How does a small protein hold a surface that is greasy and charged at once? On this site, tryptophans sit side by side with aspartates and glutamates, and a loop with an exposed asparagine runs along one edge. A binder has to cover the aromatic rings and still answer the acids. The target is a DUF5071 domain-containing protein from Butyrivibrio fibrisolvens, and the binder is a 78-residue minibinder made of three helices. Every structure and every binding outcome here is computed; none has been measured at the bench.

The target's sequence: MSTKTNQNSNKNSAAGLLALVPKNKFDDRNLDKINVLSDSEMQVIMKDLLEWTKDINWPIALPIINILSKRENIVIPYLKEVFKSQDWEWETWILKYLVSGFTNESINKIKKELKEIVYMDIVDDDFVELQALIRELYIK

The starting binder: MGIMPDVWPLLSPEQKAEAERRVNLADDVLDARFEAEMAAAGAEPGSLEDIAAERQHRKEKRQIANQIAIEILLEESQ

Modelled complex:
């Protein structure tokens, strides 16, 4: 019925949203634009944004964490994937710098994943550090 | 937390641009070497071994990035 192609701005399309994702660990050009996205828009790029939290040492990491900290309700489902990633350093940063500021209600939604980690027996320094953090902050 | 969050705020805009240039070049070299090493090792994608190697690669890049930022600060003080 309609033959006319609706041309949206790059900001509102999937390609436009992906263009906002940092291009490297220093790229803070789009932080203000990311910060004001709707929840539905932010979820389009949530996995990409979370990838930029893999090393707290990256200049972009804490700014991204600060943005995500204001949206805990939509971040939680994606964090369940992070806690199954077996990237234990990444999981440690997420728990220490992002989840630590969540409400108890939100933290309770991931307690199953955290308990699963605590009861595993893996010989790895990063994993032991992750377990210690969970015991200290989340399971008492 | 690593050294970069403490050092980065101390850098001028010009120093940040230089740090970005040097770190991105170093990352390119390290990424190419890592990709070749992983191809030669044949680890299954997503395996525990693969994920641990990615983690160690990330740690190596972190150490070199911190070293570069410190070098840039010292160059300006000369």
């Amino acid at each position: 019925m309609s033959t006319k192609t609706n041309q949206n701005s790059n900001k509102n399309s999937a390609a436009g949203l992906l263009a906002l994702v940092p291009k490297n660990k220093f790229d803070d050009r789009n932080l203000d634009k990311i910060n004001v996205l709707s929840d539905s828009e932010m979820q389009v790029i949530m996995k990409d944004l979370l990838e930029w939290t893999k090393d707290i040492n990256w200049p972009i990491a804490l700014p991204i964490i600060n943005i995500l900290s204001k949206r805990e309700n939509i971040v939680i489902p994606y964090l369940k994937e992070v806690f199954k990633s077996q990237d234990w350093e990444w999981e440690t940063w997420i728990l220490k710098y992002l989840v630590s500021g969540f409400t108890n209600e939100s933290i309770n939604k991931i307690k199953k994943e955290l308990k699963e980690i605590v009861y595993m027996d893996i010989v790895d320094d990063d994993f032991v550090e992750l377990q210690a953090l969970i015991r200290e902050l989340y399971i008492k | 937390m690593g050294i970069m969050p403490d050092v980065w705020p101390l850098l001028s805009p010009e120093q940040k641009a230089e740090a970005e240039r040097r770190v991105n070049l170093a990352d390119d070299v390290l990424d190419a070497r890592f990709e070749a090493e992983m191809a030669a090792a044949g680890a299954e994608p997503g395996s525990l071994e693969d994920i641990a190697a990615e983690r160690q690669h990330r740690k190596e890049k972190r150490q070199i990035a911190n070293q570069i930022a410190i070098e840039i600060l010292l160059e300006e003080s000369q």

Binder helix 1 lies near the target's N57, helix 2 near F26 and K25, and helix 3 along the acids and W88. Each mutant is built on the running best, which at first is the starting binder.

## Mutant 1: A19S + R58Y + N66K

Judged against the running best, A19S + R58Y + N66K confers much diminished predicted binding to the target, so the starting binder stays. R58, on helix 3, has been bridging the target's D87 and E89, hydrogen-bonding to the backbone of K54 and packing against W58. N66 hydrogen-bonds to N57, while A19 only grazes F26. The model finds no trustworthy pose for the mutant, so its new contacts can't be read. A likely factor is that tyrosine has no positive charge to offer D87 and E89, but three substitutions share the blame.

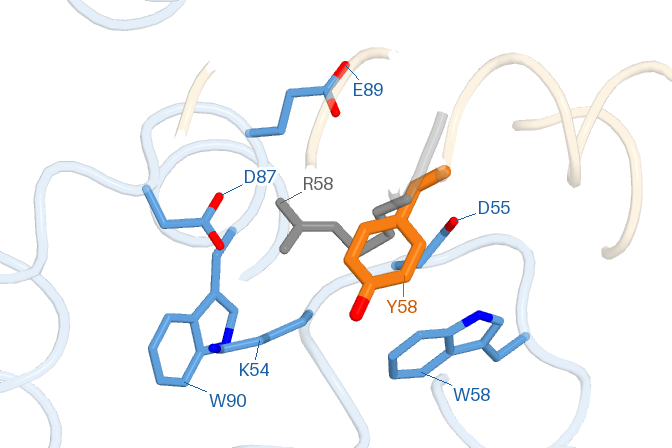
R58Y on the binder, with the old side chain in gray, the new one in orange and the target's K54, D55, W58, D87, E89 and W90 in blue. Each close-up shows one of several predicted models, with close polar atoms joined by dashes; only those that persist from model to model count as bonds in the text.

## Mutant 2: L48I + I51L + R55Y

The L48I + I51L + R55Y variant binds the target far worse, probably, and is set aside. All three residues sit on helix 3. L48 packs on the target's Q86 and W88, I51 on Q86 and D87, and R55 reaches W88 and E89 while forming salt bridges with D124 and D126. Again the modelled pose is too uncertain to read. The first two substitutions swap one greasy side chain for another of equal size; R55Y removes a charge facing two acids, which makes it the likelier culprit, though nothing here isolates it.

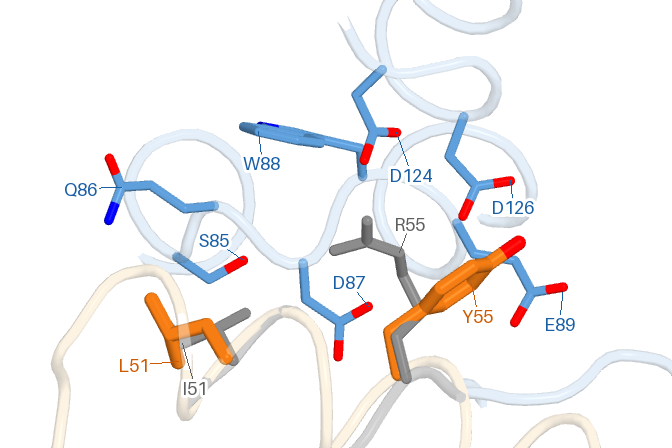
R55Y and I51L, laid onto the earlier design's pose, near the target's S85, Q86, D87, W88, E89, D124 and D126.

## Mutant 3: G2R + I3V + N24L + L73R

Modelling suggests that, upon G2R + I3V + N24L + L73R, the binder gains affinity for the target. This becomes the running best. On helix 2, the binder's N24 merely grazes the target's F26 and N24; L24 packs on both. At the start of the chain, I3 gives up a backbone hydrogen bond to N57, and V3 rests on I56 instead. R2 makes only light contact with N57 and W93, and position 73 touches nothing steadily before or after. The unchanged M1 now packs on E89, T92 and D126. Leucine's greasy side chain plausibly suits F26 better than asparagine's polar one, but the gain belongs to the set.

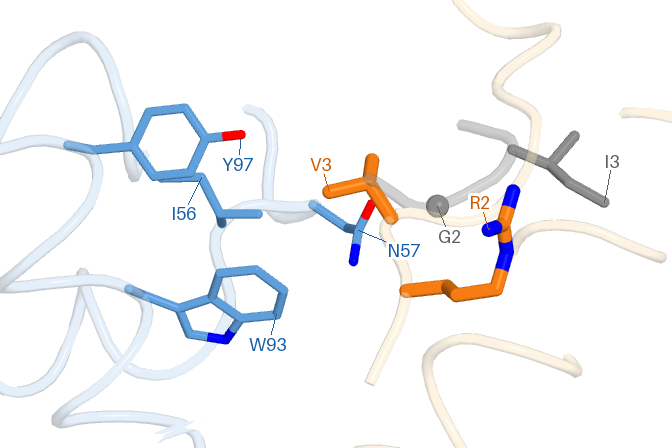
I3V and G2R, with the old binder laid onto the new pose, near the target's I56, N57, W93 and Y97.

## Mutant 4: P5V + E20I + L30A

The P5V + E20I + L30A variant should bind the target about as well as the running best, by prediction, so nothing is carried forward. Positions 5 and 30 have no steady contact with the target, before or after. Position 20, on helix 2, packs on F26 both as glutamate and as isoleucine. The glutamate has no salt bridge to lose, which may be why a neutral, greasy replacement costs nothing visible.

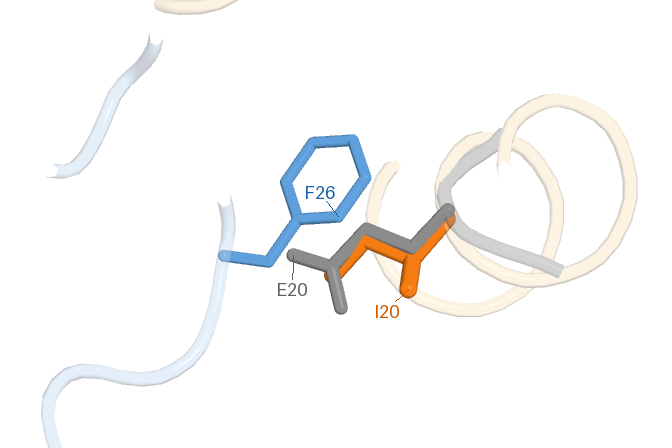
E20I on binder helix 2, beside the target's F26.

## Mutant 5: M4F + E20I + A65D

Judged against the running best, M4F + E20I + A65D confers essentially no change in predicted binding to the target, and the running best stays. Yet the contacts do move. M4 grazes N57, whereas F4 packs on F26, N57 and P59. On helix 3, A65 barely meets K25, and D65 forms a salt bridge with it, as opposite charges should. I20 keeps its place on F26. P5 and N66 pick up N57, while M1 lets go of E89, T92 and W93. Gains and losses may cancel, but the contacts alone can't prove it.

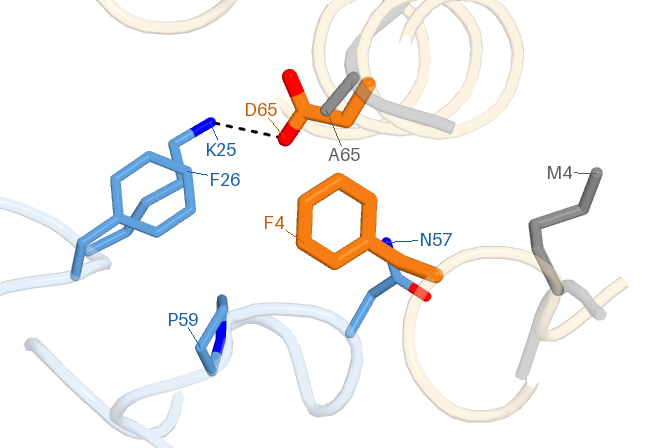
M4F and A65D, with the old binder laid onto the new pose, near the target's K25, F26, N57 and P59.

## Mutant 6: M4T + L24I + I51L + R58I

The M4T + L24I + I51L + R58I variant binds the target far worse, probably, and is dropped. Here R58 is again the residue with most to lose: its salt bridges to D87 and E89, its bond to the K54 backbone and its packing on W58. L24 covers F26 and the target's N24, I51 leans on D87, and M4 is only near N57. No reliable pose emerges for the mutant. Isoleucine can't pair with acids, which fits the result without separating R58I from its companions.

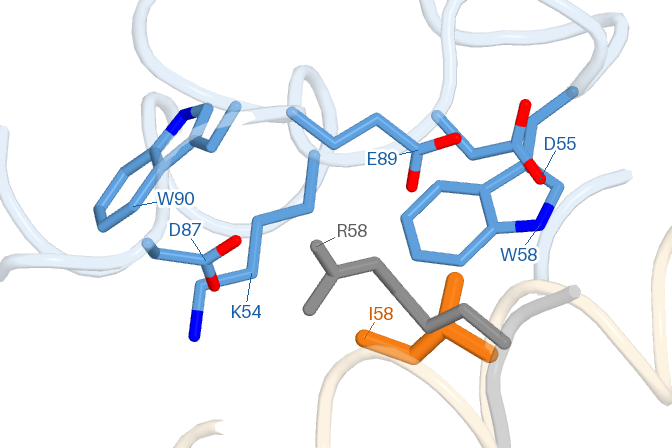
R58I, laid onto the earlier design's pose, among the target's K54, D55, W58, D87, E89 and W90.

## Mutant 7: V3Q + E20R + L24N + R58K

Modelling suggests that, upon V3Q + E20R + L24N + R58K, the binder loses much of its affinity for the target. The running best holds. This time position 58 keeps its positive charge, but lysine has fewer hydrogen-bonding groups than the arginine that serves D87, E89 and the K54 backbone together. Meanwhile V3 gives up its greasy contact with I56, and L24, packed on F26, returns to polar asparagine. E20R also puts a charge beside F26. The pose is unreliable, so we can't say which substitution matters most.

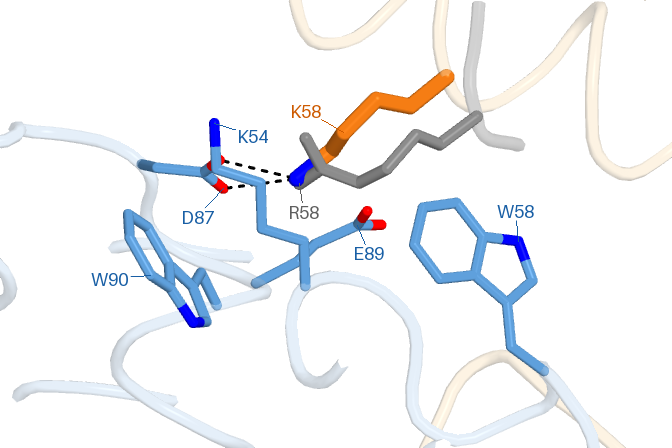
R58K on binder helix 3, near the target's K54, W58, D87, E89 and W90.

## Mutant 8: V3R + L24T + R58F + K59R

The V3R + L24T + R58F + K59R variant should bind the target far less tightly than the running best, according to the model, and it goes no further. K59 packs on E89 and forms a salt bridge with D126; arginine there would keep the charge. Phenylalanine at 58 would not, although W58 is close by. V3 sits on I56 and L24 on F26, and both become more polar. With no dependable pose, the safest inference is that an aromatic ring at 58 doesn't make up for the lost charge.

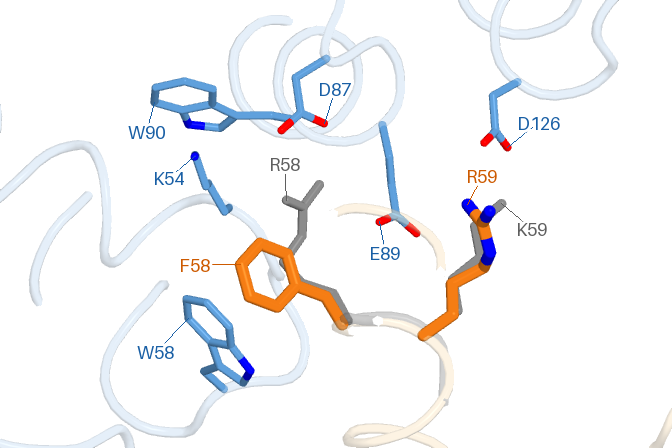
R58F and K59R, laid onto the earlier design's pose, near the target's K54, W58, D87, E89, W90 and D126.

## Mutant 9: I51H + R58I + R62N

Judged against the running best, I51H + R58I + R62N confers greatly diminished predicted binding to the target, so it is not kept. This pose can be read. H51 hydrogen-bonds to the backbone of S85 and packs on S85, Q86 and D87, which looks like a local gain. I58 still packs on D55 and W58, but the salt bridges to D87 and E89 are gone. R62 had paired with D55 and E89; N62 keeps only a hydrogen bond to D55. R55 also loses D124. Losing that much charge pairing plausibly outweighs what H51 adds.

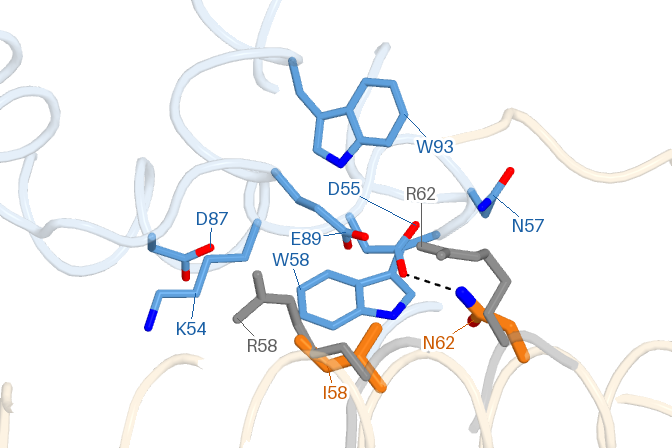
R58I and R62N on binder helix 3, near the target's K54, D55, N57, W58, D87, E89 and W93.

## Mutant 10: R2P + E20F + L24I + K59Y

The R2P + E20F + L24I + K59Y variant binds the target far worse, probably, and the running best stays. K59 stands over E89 and pairs with D126, a job that needs a positive charge, and tyrosine is neutral. R2 lightly touches N57 and W93, while E20 and L24 both lie on F26, where the replacements are greasy too. The mutant's pose can't be trusted, so the missing charge at 59 is a reasonable suspect and no more.

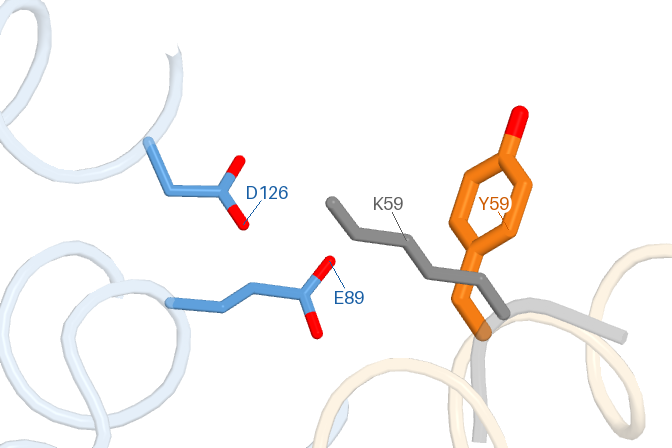
K59Y, laid onto the earlier design's pose, near the target's E89 and D126.

## Mutant 11: M4F + W8Y + A43V

Modelling suggests that, upon M4F + W8Y + A43V, the binder roughly retains its affinity for the target. It does not replace the running best. W8, on helix 1, packs on F26, and so does Y8: one aromatic ring stands in for another. F4 only brushes N57, just as M4 does, and position 43 has no steady contact either way. With the contacts so little altered, a level result is no surprise.

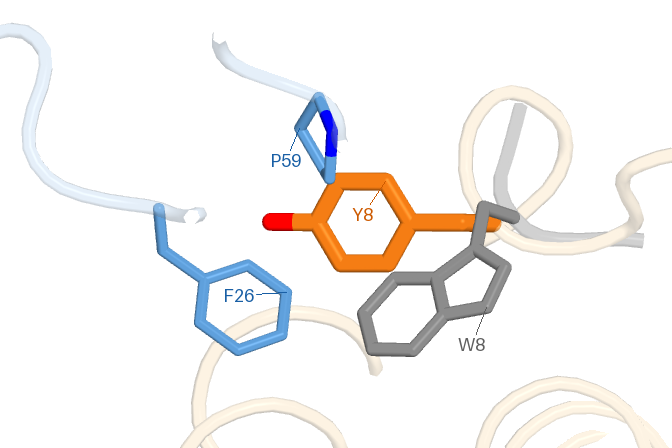
W8Y on binder helix 1, near the target's F26 and P59.

## Mutant 12: E20S + V23Q + L24F + R62N

The E20S + V23Q + L24F + R62N variant should bind the target far less tightly than the running best, the model predicts, and it is rejected. On helix 2 the contacts survive: S20, Q23 and F24 all still pack on F26, and Q23 adds a hydrogen bond to K25. W8 even gains P59. The clear loss is on helix 3, where R62 bridges D55 and E89 but N62 only packs on and hydrogen-bonds to N57. That lost charge pairing may explain part of the drop; the contacts don't obviously account for its full size.

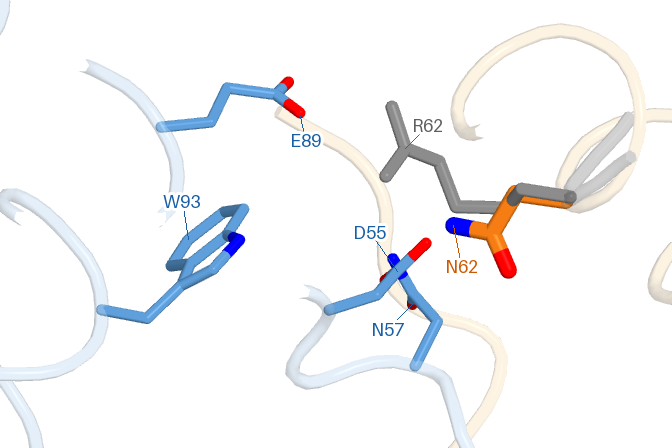
R62N on binder helix 3, near the target's D55, N57, E89 and W93.

## Mutant 13: M1G + E20R + L24F + D27S

Judged against the running best, M1G + E20R + L24F + D27S confers much diminished predicted binding to the target, and nothing carries over. M1 packs on E89, T92, W93, D126 and E129, and its backbone hydrogen-bonds to E129. D27 forms a salt bridge with K25. E20 and L24 rest on F26. The modelled pose is unreliable. Still, glycine has no side chain to pack with and serine no charge to offer K25, so two footholds are plausibly weakened at once.

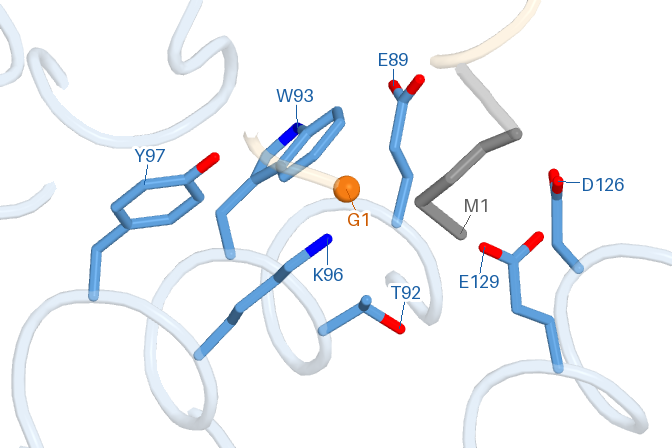
M1G, laid onto the earlier design's pose, near the target's E89, T92, W93, K96, Y97, D126 and E129.

## Mutant 14: P5V + E20I + A65D

The P5V + E20I + A65D variant binds the target better, probably, and becomes the running best. P5 has no steady contact, but V5 packs on N57 and bonds to it backbone to backbone. D65 pairs with K25, I20 stays on F26, and R2 now packs on I56, even as M1 loses E89, T92 and W93. Proline lacks the backbone N–H that valine has, which may help here. Still, P5V and E20I came out level alongside L30A, as did E20I and A65D alongside M4F, so the credit goes to this combination.

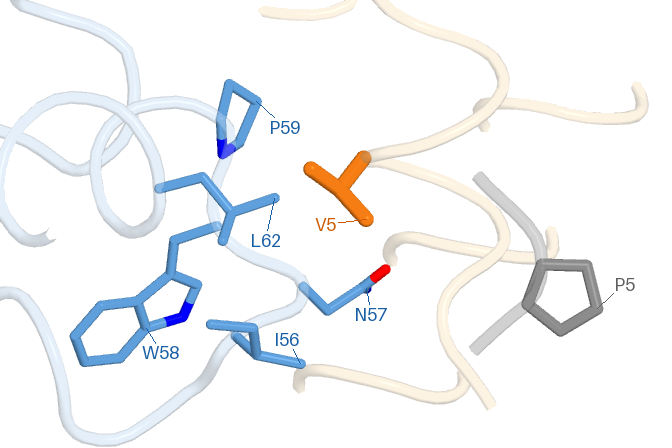
P5V, with the old binder laid onto the new pose, near the target's I56, N57, W58, P59 and L62.

## Mutant 15: V3P + R55Q + R62Y

Modelling suggests that, upon V3P + R55Q + R62Y, the binder loses affinity for the target, a plain loss, and the running best stays. V3's backbone hydrogen bond to N57 disappears. R55 has salt bridges to D124 and D126; Q55 keeps a hydrogen bond to D87 and packing on E89. Y62 packs on N57 but abandons D55 and E89. K59 picks up E89, while R58 loses the K54 backbone and L48 loses W88. Two neutral side chains in place of two arginines fit the decline.

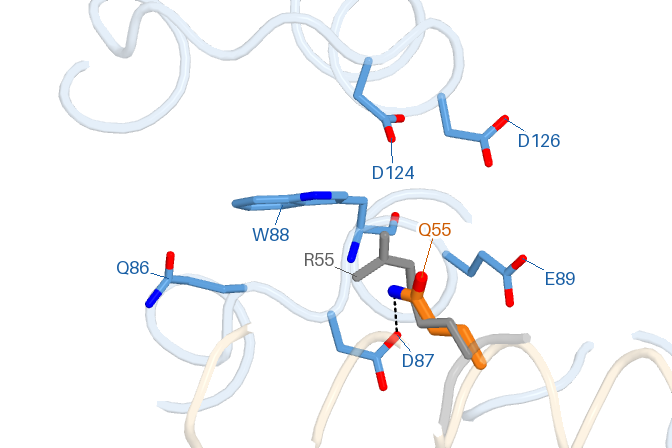
R55Q on binder helix 3, near the target's Q86, D87, W88, E89, D124 and D126.

## Mutant 16: R2K + D27S + K59H

The R2K + D27S + K59H variant should bind the target far less tightly than the running best, as modelled, and is left behind. R2 packs on I56 and hydrogen-bonds to Y97, D27 pairs with K25, and K59 pairs with D126. Lysine preserves the charge at 2, but serine removes the one at 27, and histidine is mostly uncharged at neutral pH. Weaker pairing at 27 and 59 is the likely theme, although the pose is too uncertain to confirm it.

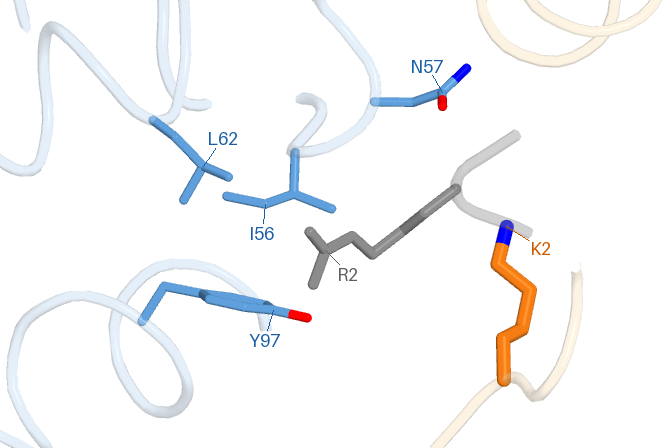
R2K, laid onto the earlier design's pose, near the target's I56, N57, L62 and Y97.

## Mutant 17: D27M + L48K + R58F + K59E

Judged against the running best, D27M + L48K + R58F + K59E confers much diminished predicted binding to the target, and the running best is unchanged. D27 gives up its charge for K25, L48 trades a greasy contact with W88 for a charged one, and R58 loses its means of pairing with D87 and E89. K59E goes further, setting a negative charge near E89 and D126, where repulsion is expected. No trustworthy pose is available to apportion the damage.

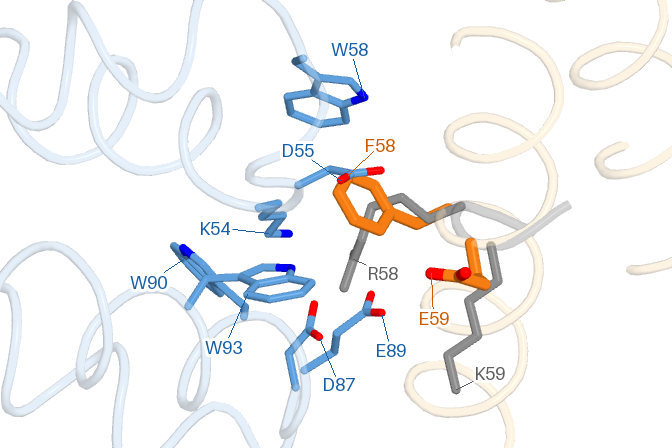
R58F and K59E, laid onto the earlier design's pose, near the target's K54, D55, W58, D87, E89, W90 and W93.

## Where we end up

The best design overall is mutant 14, which carries G2R, I3V, P5V, E20I, N24L, A65D and L73R relative to the start. It is predicted to bind far better than the starting binder.

The final binder: MRVMVDVWPLLSPEQKAEAIRRVLLADDVLDARFEAEMAAAGAEPGSLEDIAAERQHRKEKRQIDNQIAIEIRLEESQ

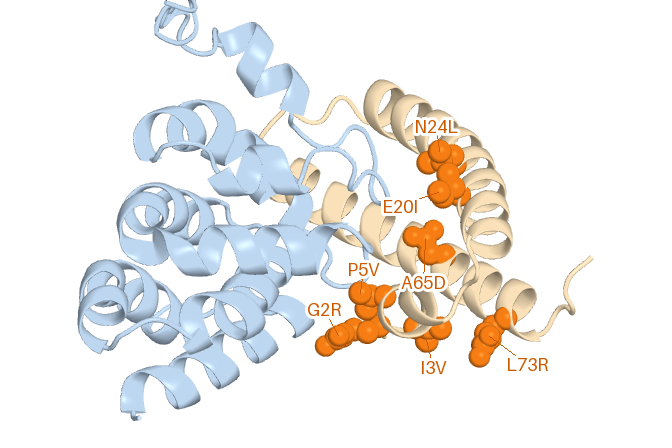
The whole final complex, with the target in pale blue, the binder in pale orange and the side chains that differ from the start as orange spheres.

## What this target wants from a binder

The predictions favor a positively charged helix 3. R55, R58, R62 and K59 face the target's D55, D87, E89, D124 and D126, and every mutant that changes any of them is predicted to bind worse. Neutral replacements fit that picture best as a warning. Even the charge-keeping R58K and K59R sit in losing sets, though always with company, so their own cost is unknown.

Around F26, the predictions favor greasy or aromatic cover: L24, V23, I20 and W8, with tyrosine tolerated at 8. At 24, leucine is the only replacement found in a winning set; isoleucine, phenylalanine, threonine and asparagine appear only in losing ones, never alone. K25 wants acids, supplied by D27 and D65.

Near N57, the first strand of contacts runs largely through the binder's backbone at positions 3 to 5, with valine at 3 and 5 in the best design. Proline at 3 appears in a losing set. L48 and I51 give greasy cover by W88 and Q86, and a charge at 48 looks risky. What to avoid, above all, is trading helix 3's positive charges for neutral or negative side chains, even when a new ring or hydrogen bond seems to offer something in return.